User: The target is an FHA domain-containing protein from Pseudomonadota, possibly just one domain of it.

Target sequence: MAILAQLVDDVVVSKFDLKPGQLTIGRHPDNDVMIDDISVSGHHAVIEVVSSKYLDGALEFFIVDKGSKNGTFINEQSVNERERLVDGDVVRLAWNKFKLIDDGGNQLASTAHVLQ

Starting minibinder sequence: NPLTPKEMMNYYLQISRKYILRIIDNLSASPDFEEMSKEQQRKVIALKKRFQKKLADVEALIAQ

Modelled complex:
């Protein structure tokens, strides 16, 4: 199970399910995740969700900046074009923060990685 | 067909209203509220009040 959680003052104010495919994020209402903030580009970024070939039920995530005006960041590091996301990463689009939460199949892979 | 300036303003106000309502609804229906620390509970209450105020402002503009 994976979600993108929107944060304001460290409080979750919205949750968006992450399913295989693409999740579009931006100020324009045609986006899957609409952000009512003029600092956010109309079509700011996309989260790509891919089923893992190696773990049944596991998901892999990537974020793609679509040429945003004010940038896309992972853990405060700038995304140039496309970067991998993992459980617990904080994604910032302009001044709007989100957290990737993946507690299903990816949690099992993460636990195995840490214990090895 | 292009929107008039007044129709365009109403369109953006309705978008803003929908966004704010989604946040208020999420904060109101938080199943984890009783399990949060008192500090987190206070933040949720304060944020809900803040977004309720934003909603009132947007709705006043729509009613013009």

Reply: All the structures and binding effects discussed here are computed predictions, not laboratory measurements.

User: The first variant has leucine in place of Ile23, which rests against target Val13 from the binder's first helix. Is it predicted to outperform the starting design?

Reply: Yes, it is, and it becomes the baseline. Leu23 still meets target Val13. Elsewhere, binder Lys43 gains a salt bridge to target Asp10 and binder Val44 reaches target Val11, while binder Arg22 leaves target Phe16. Leucine's different branching may let the helices settle more comfortably against the target.

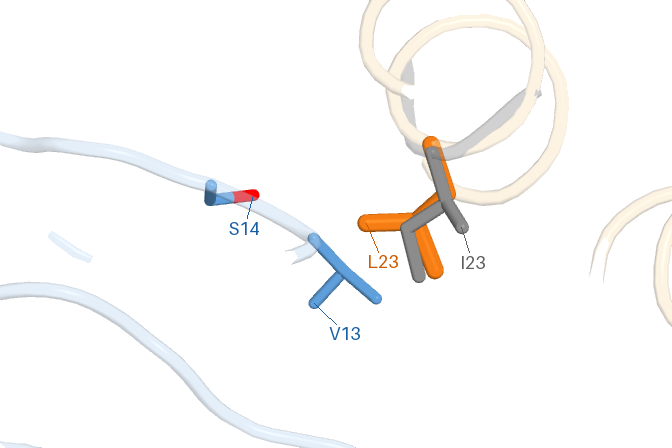
Leucine in place of Ile23 near target Val13 and Ser14, with the earlier binder overlaid on the new pose, the old side chain gray, the new one orange and target residues blue. These views use one predicted model apiece and draw its polar contacts as dashes; only those that persist from model to model count as bonds in the text.

User: Imagine arginine in place of Ser16, a first-helix residue that hydrogen-bonds to target Asp36. How would modelled affinity compare?

Reply: Predicted affinity is lower, so the baseline stays. Arg16 forms a salt bridge with target Asp36, but binder Tyr19 loses its packing against target Met34 and Ile35. In this pose, accommodating the long side chain may cost more than the charge pair returns.

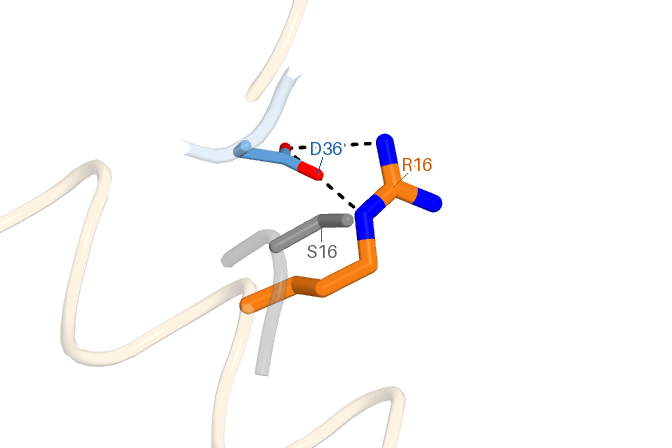
Arginine in place of Ser16, beside target Asp36.

User: Take tyrosine in place of Ile15, arginine in place of Ser16 and phenylalanine in place of Leu27, all in the first helix. Ile15 touches target Pro29 and Met34, Ser16 bonds to target Asp36, and Leu27 meets target Val13. Is weaker binding expected?

Reply: Yes, far weaker binding is predicted. The variant cannot be placed reliably on the target, so there are no contacts to explain the loss.

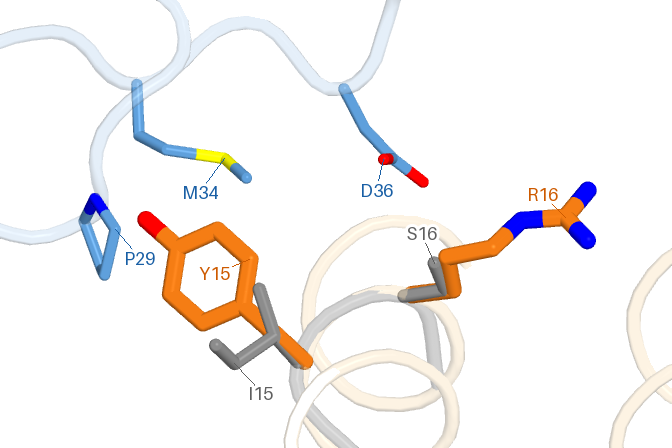
Tyrosine and arginine in place of Ile15 and Ser16, overlaid on the baseline's pose near target Pro29, Met34 and Asp36.

User: Could tyrosine in place of Ile15 alone, at that contact with target Pro29 and Met34, boost modelled binding?

Reply: No, it sharply reduces predicted binding. Tyr15 touches the same two residues, so the contacts do not explain the drop. Possibly a large ring fits poorly when the binder sits this way.

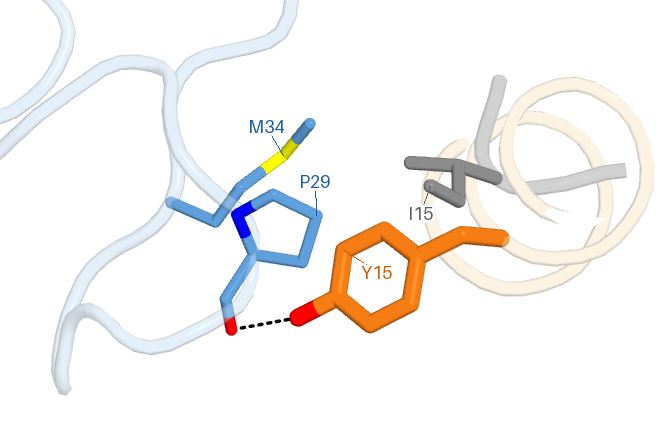
Tyrosine in place of Ile15, beside target Pro29 and Met34.

User: Now pair tyrosine in place of Ile15 with tyrosine in place of Phe51, a third-helix residue that grazes target Val13. Does this outperform the baseline?

Reply: No, it is predicted to underperform by a wide margin. Tyr15 again lies against target Pro29 and Met34, and Tyr51 only brushes target Val8. The second substitution does not rescue the first.

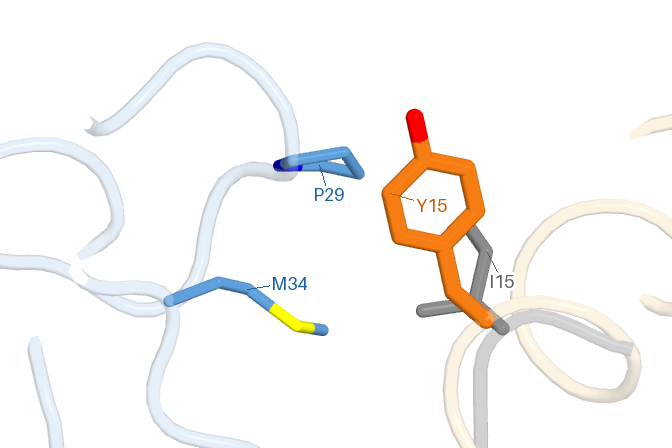
Tyrosine in place of Ile15 in the paired variant, with target Pro29 and Met34.

User: Suppose the only change is tyrosine in place of Phe51, at the edge of target Val13. How would computed affinity compare?

Reply: Predicted affinity is roughly unchanged, and the substitution is not kept. Tyr51 just reaches target Val8, and its hydroxyl apparently finds no partner.

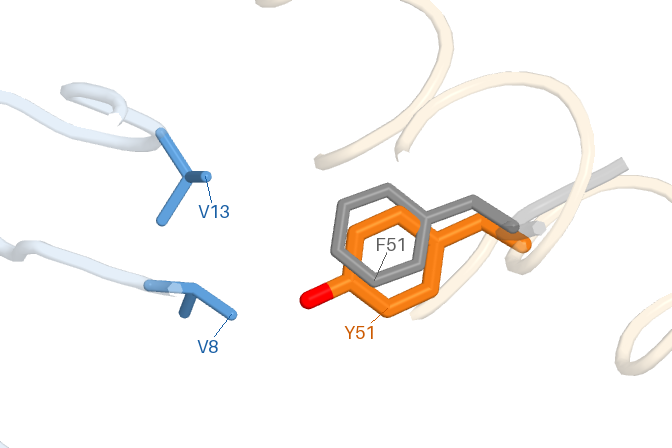
Tyrosine in place of Phe51, near target Val8 and Val13.

User: Would predicted binding weaken with isoleucine in place of Pro2, a loop residue with no lasting target contact?

Reply: No, comparable binding is expected. Ile2 also stays clear of the target, which probably explains the indifference.

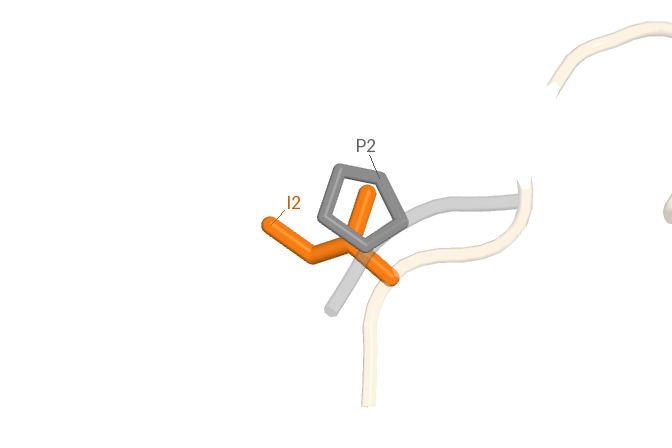
Isoleucine in place of Pro2, with no target residue close enough to show.

User: In the binder's third helix, Gln40 hydrogen-bonds to the backbone of target Asp10 and leans on target Leu115. Could aspartate in its place boost modelled binding?

Reply: No, predicted binding falls. Asp40 loses both contacts and merely skims target His113, and the salt bridge from binder Lys43 to target Asp10 disappears. A short, acidic side chain probably suits this spot poorly while it lies near that target aspartate.

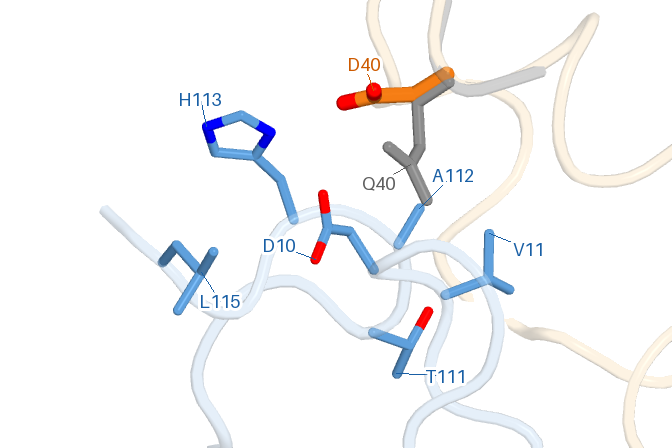
Aspartate in place of Gln40, with target residues including Asp10, His113 and Leu115.

User: Consider tryptophan in place of Ile15 and asparagine in place of both Met36 and Gln40. Ile15 meets target Pro29 and Met34, the loop residue Met36 meets target Thr111, and Gln40 meets target Asp10 and Leu115. Does this variant outperform the baseline?

Reply: No, its predicted binding is far worse. Trp15 keeps the same partners, Asn36 has no stable contact, and Asn40 only grazes target Val11. New packing by binder Tyr11 on target Pro29, and binder Phe33 on target Val13 and Ser14, does not compensate. Bulk at position 15 is a plausible culprit, but it is not isolated here.

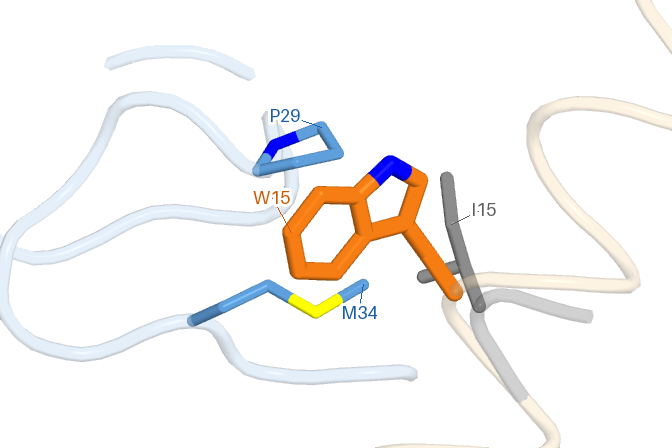
Tryptophan in place of Ile15, beside target Pro29 and Met34.

User: Imagine arginine in place of Ser16 with tyrosine in place of both Arg17 and Phe51. Ser16 bonds to target Asp36, its neighbor Arg17 has no regular partner on the target, and Phe51 brushes target Val13. How would modelled affinity compare?

Reply: Predicted affinity is higher, and all three substitutions enter the baseline. The pose shifts. Arg16 now forms a salt bridge with target Asp37, lies against target Trp95, and hydrogen-bonds to that residue's backbone and to target Asn96. Tyr51 packs against target Val8 and Asp9, hydrogen-bonding to the latter, while Tyr17 remains off the interface.

Binder Tyr12 also gains a hydrogen bond to target Asp37 and packing against it and Ile38. Binder Ile15 leaves target Pro29 and Met34, and binder Tyr19 leaves Met34 too. Neither Arg16 nor Tyr51 helps alone, so the substitutions probably cooperate through the new pose, with Tyr17's share unknown.

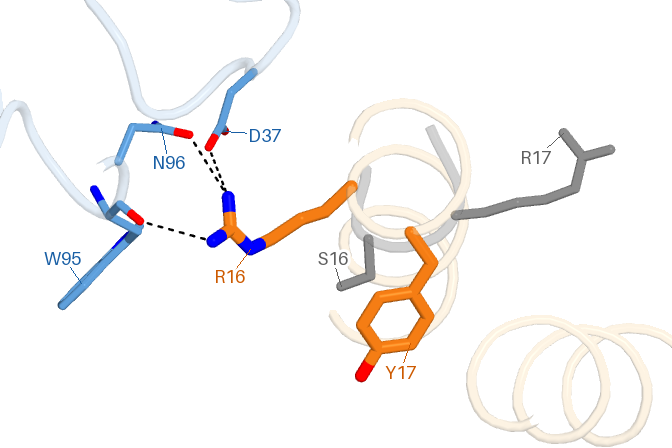
Arginine and tyrosine in place of Ser16 and Arg17, with target Asp37, Trp95 and Asn96 and the earlier binder overlaid on the new pose.

User: Tyr19, in the binder's first helix, hydrogen-bonds to target Gln6 and packs against target Ile35 and Asp36. Is weaker binding expected with isoleucine in its place?

Reply: Yes, weaker binding is predicted. Ile19 retains only the contact with target Asp36. It lacks tyrosine's reach and hydroxyl, both of which probably matter here.

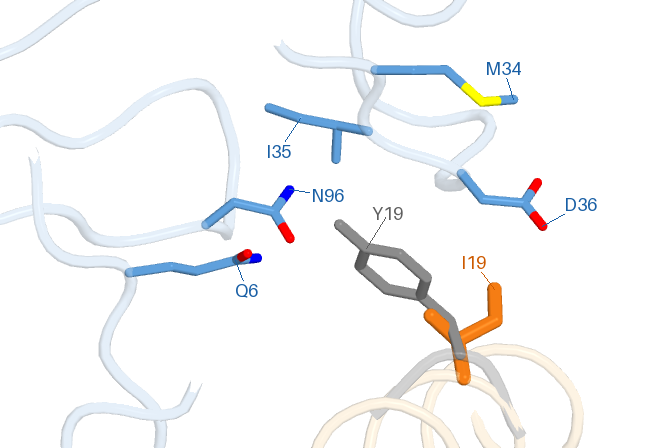
Isoleucine in place of Tyr19, with target residues including Gln6, Ile35 and Asp36.

User: Could lysine in place of Leu61, a third-helix residue outside the interface, boost computed binding?

Reply: No, predicted binding stays level. Lys61 makes no lasting target contact either, so its charge presumably has nothing there to pair with.

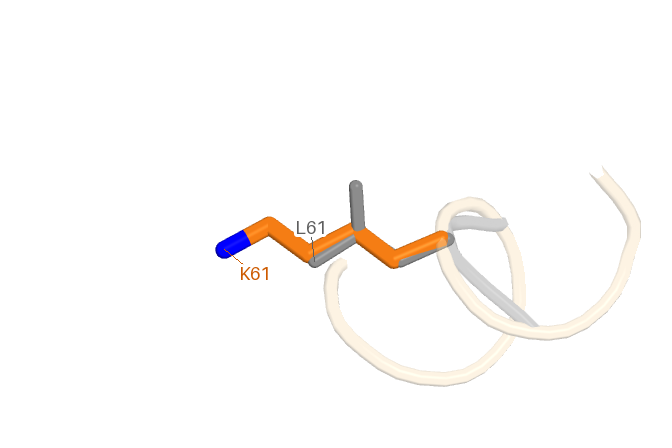
Lysine in place of Leu61, with no target residue near enough to draw.

User: Take phenylalanine in place of Leu27, aspartate in place of Gln40 and lysine in place of Ala46. Leu27 touches target Val13, Gln40 now only skims target Leu115 and Gln116, and Ala46, in the third helix, has no target partner. Does this outperform the baseline?

Reply: No, they are predicted to perform alike, so none is kept. Phe27 covers target Val12 and Val13, Asp40 meets target Leu115, and Lys46 stays free. Aspartate may be tolerable now because position 40 no longer has a hydrogen bond to lose, though opposing effects could also cancel.

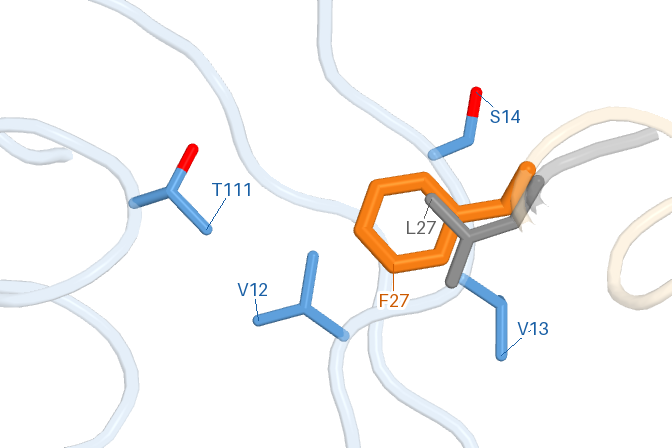
Phenylalanine in place of Leu27, near target Val12, Val13, Ser14 and Thr111.

User: Picture aspartate in place of Ser37, a binder loop residue with no consistent target contact. How would predicted affinity compare?

Reply: Modelled affinity is comparable. The new aspartate just brushes target Ala112, probably too lightly to matter.

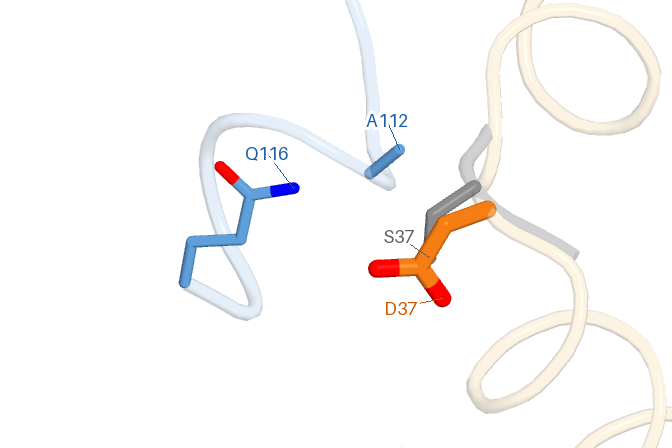
Aspartate in place of binder Ser37, near target Ala112 and Gln116.

User: Would predicted binding weaken with phenylalanine in place of Arg16, which engages target Asp37, Trp95 and Asn96?

Reply: No, similar binding is expected, and arginine stays. Phe16 gives up the polar bonds but packs against target Asp37 and Trp95, and binder Leu13 also reaches that tryptophan. Nonpolar packing seems to make up the difference.

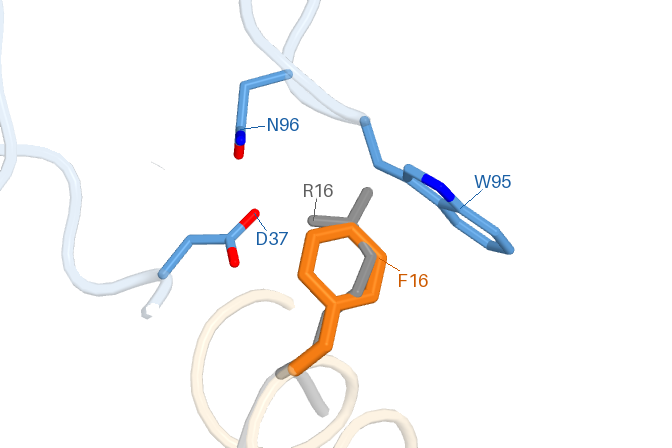
Phenylalanine in place of Arg16, beside target Asp37, Trp95 and Asn96.

User: Could glutamate in place of Gln40, which lightly touches target Leu115 and Gln116, strengthen predicted binding?

Reply: No, computed binding stays level. Glu40 has no stable contact, and binder Leu27 loses its packing against target Val13. Position 40 appears to contribute little in this pose.

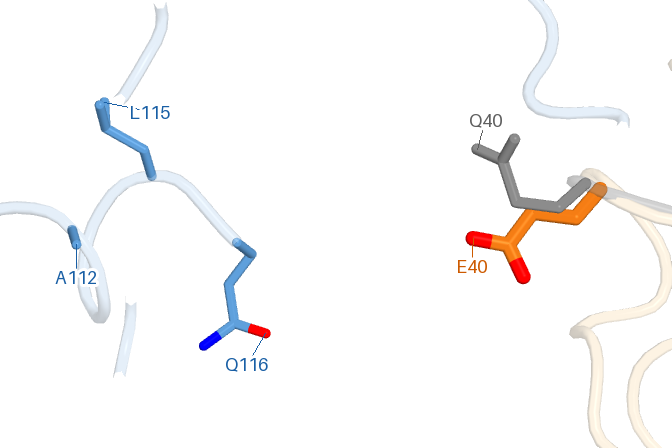
Glutamate in place of Gln40, with target Ala112, Leu115 and Gln116.

User: Combine tyrosine in place of Ile15, which now just grazes target Asp36, with phenylalanine in place of Leu27, which rests on target Val13. Does this variant outperform the baseline?

Reply: Yes, it is predicted to, and it becomes the baseline. Tyr15 packs against target Asp36 and hydrogen-bonds to it, Phe27 spans target Val12 and Val13, and binder Lys43 gains contact with target Val11. The shifted pose probably offers tyrosine a polar partner it lacks beside target Pro29 and Met34. Neither substitution appears alone in this pose, so the credit cannot be divided.

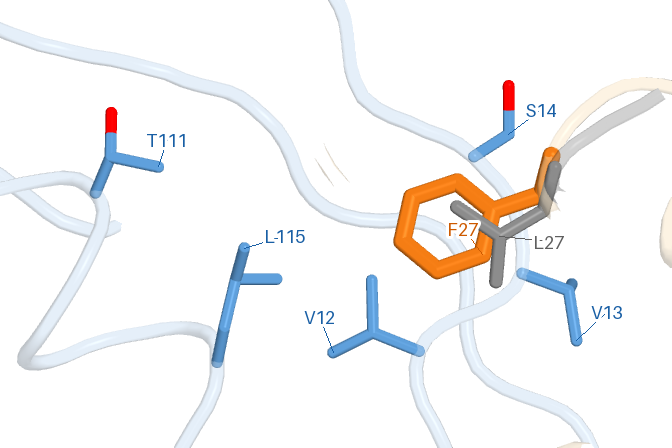
Phenylalanine in place of Leu27, with target residues including Val12, Val13 and Ser14.

User: Imagine aspartate in place of Arg16, which still engages target Asp37, Trp95 and Asn96. How would modelled affinity compare?

Reply: Predicted affinity is lower. Asp16 loses arginine's contacts and sets a negative charge near target Asp37. Binder Tyr12 stops packing against that residue, and binder Tyr19 loses its bond to target Gln6. Since uncharged phenylalanine is tolerated, repulsion and lost packing are likelier causes than the missing salt bridge alone.

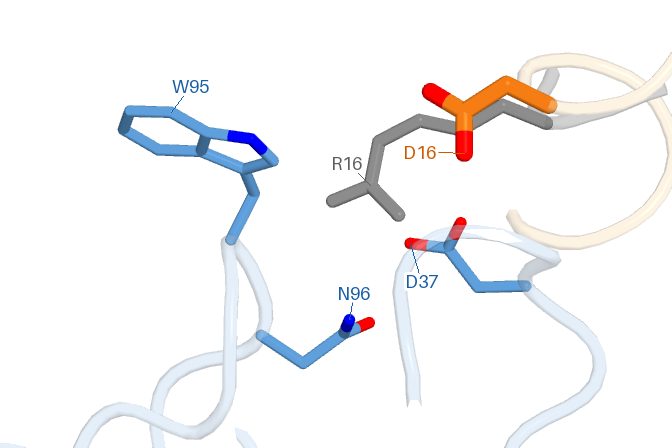
Aspartate in place of Arg16, with target Asp37, Trp95 and Asn96.

User: Consider methionine in place of both Tyr19 and Leu47. Tyr19 contacts target Gln6, Ile35 and Asp36, while Leu47, in the third helix, sits against target Val8, Asp9 and Val11. Is weaker binding expected?

Reply: Yes, much weaker binding is predicted. Met19 keeps only target Asp36, and Met47 keeps target Val8 and Val11. Binder Phe27, Asp32 and Lys43 lose packing against target Val12, Lys15 and Val11, respectively, although binder Tyr15 adds contacts with target Asp36 and Asp37. Losing Tyr19 probably contributes, as with isoleucine there, but the effect of Met47 cannot be separated.

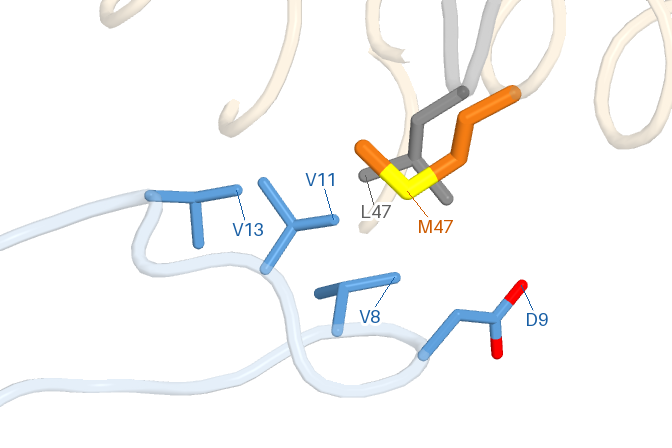
Methionine in place of Leu47, near target Val8, Asp9, Val11 and Val13.

User: Which design comes out best overall?

Reply: The current baseline does, with Tyr15, Arg16, Tyr17, Leu23, Phe27 and Tyr51 as its substitutions. It is predicted to bind far better than the starting design, and its interface is modelled with confidence.

Final sequence: NPLTPKEMMNYYLQYRYKYILRLIDNFSASPDFEEMSKEQQRKVIALKKRYQKKLADVEALIAQ

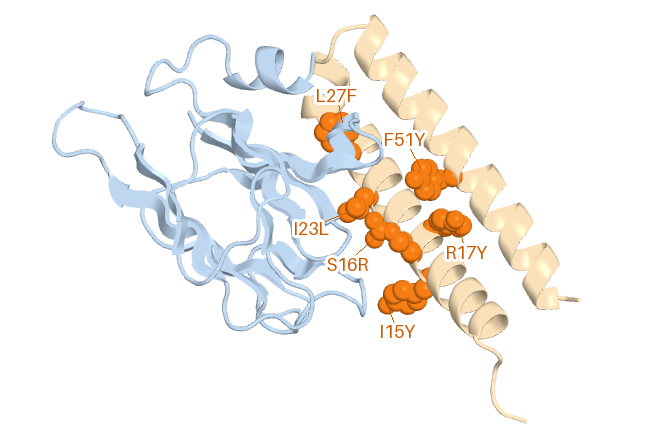
The whole final complex, with the target pale blue, the binder pale orange and the side chains that differ from the start as orange spheres.

User: What does this target want from a binder?

Reply: The predictions favor hydrogen-bond donors and positive charges facing the target's acidic loops. Binder Tyr12 and Arg16 engage target Asp37, binder Tyr15 and Arg22 engage target Asp36, and binder Arg50 and Tyr51 engage target Asp9. Tyrosine is favored at binder position 19, where it links target Gln6, Ile35 and Asp36. Position 16 accepts arginine or phenylalanine, both large enough to reach target Trp95.

Along the target's valine-rich strands, the predictions favor nonpolar side chains: binder Ile20 and Leu47 cover target Val8 and Val11 between them, and binder Leu23 and Phe27 cover target Val12 and Val13. Binder Asp32 adds a salt bridge to target Lys15.

They disfavor aspartate at binder position 16 and replacing Tyr19 with isoleucine or methionine, while the substitutions at binder positions 2, 37 and 61 make little difference. Other preferences depend on the pose. Large rings at position 15 fare badly while it faces target Pro29 and Met34, as does aspartate at position 40 while glutamine there bonds to target Asp10. A substitution that lowers predicted binding alone can therefore still belong to a better design once the binder sits differently.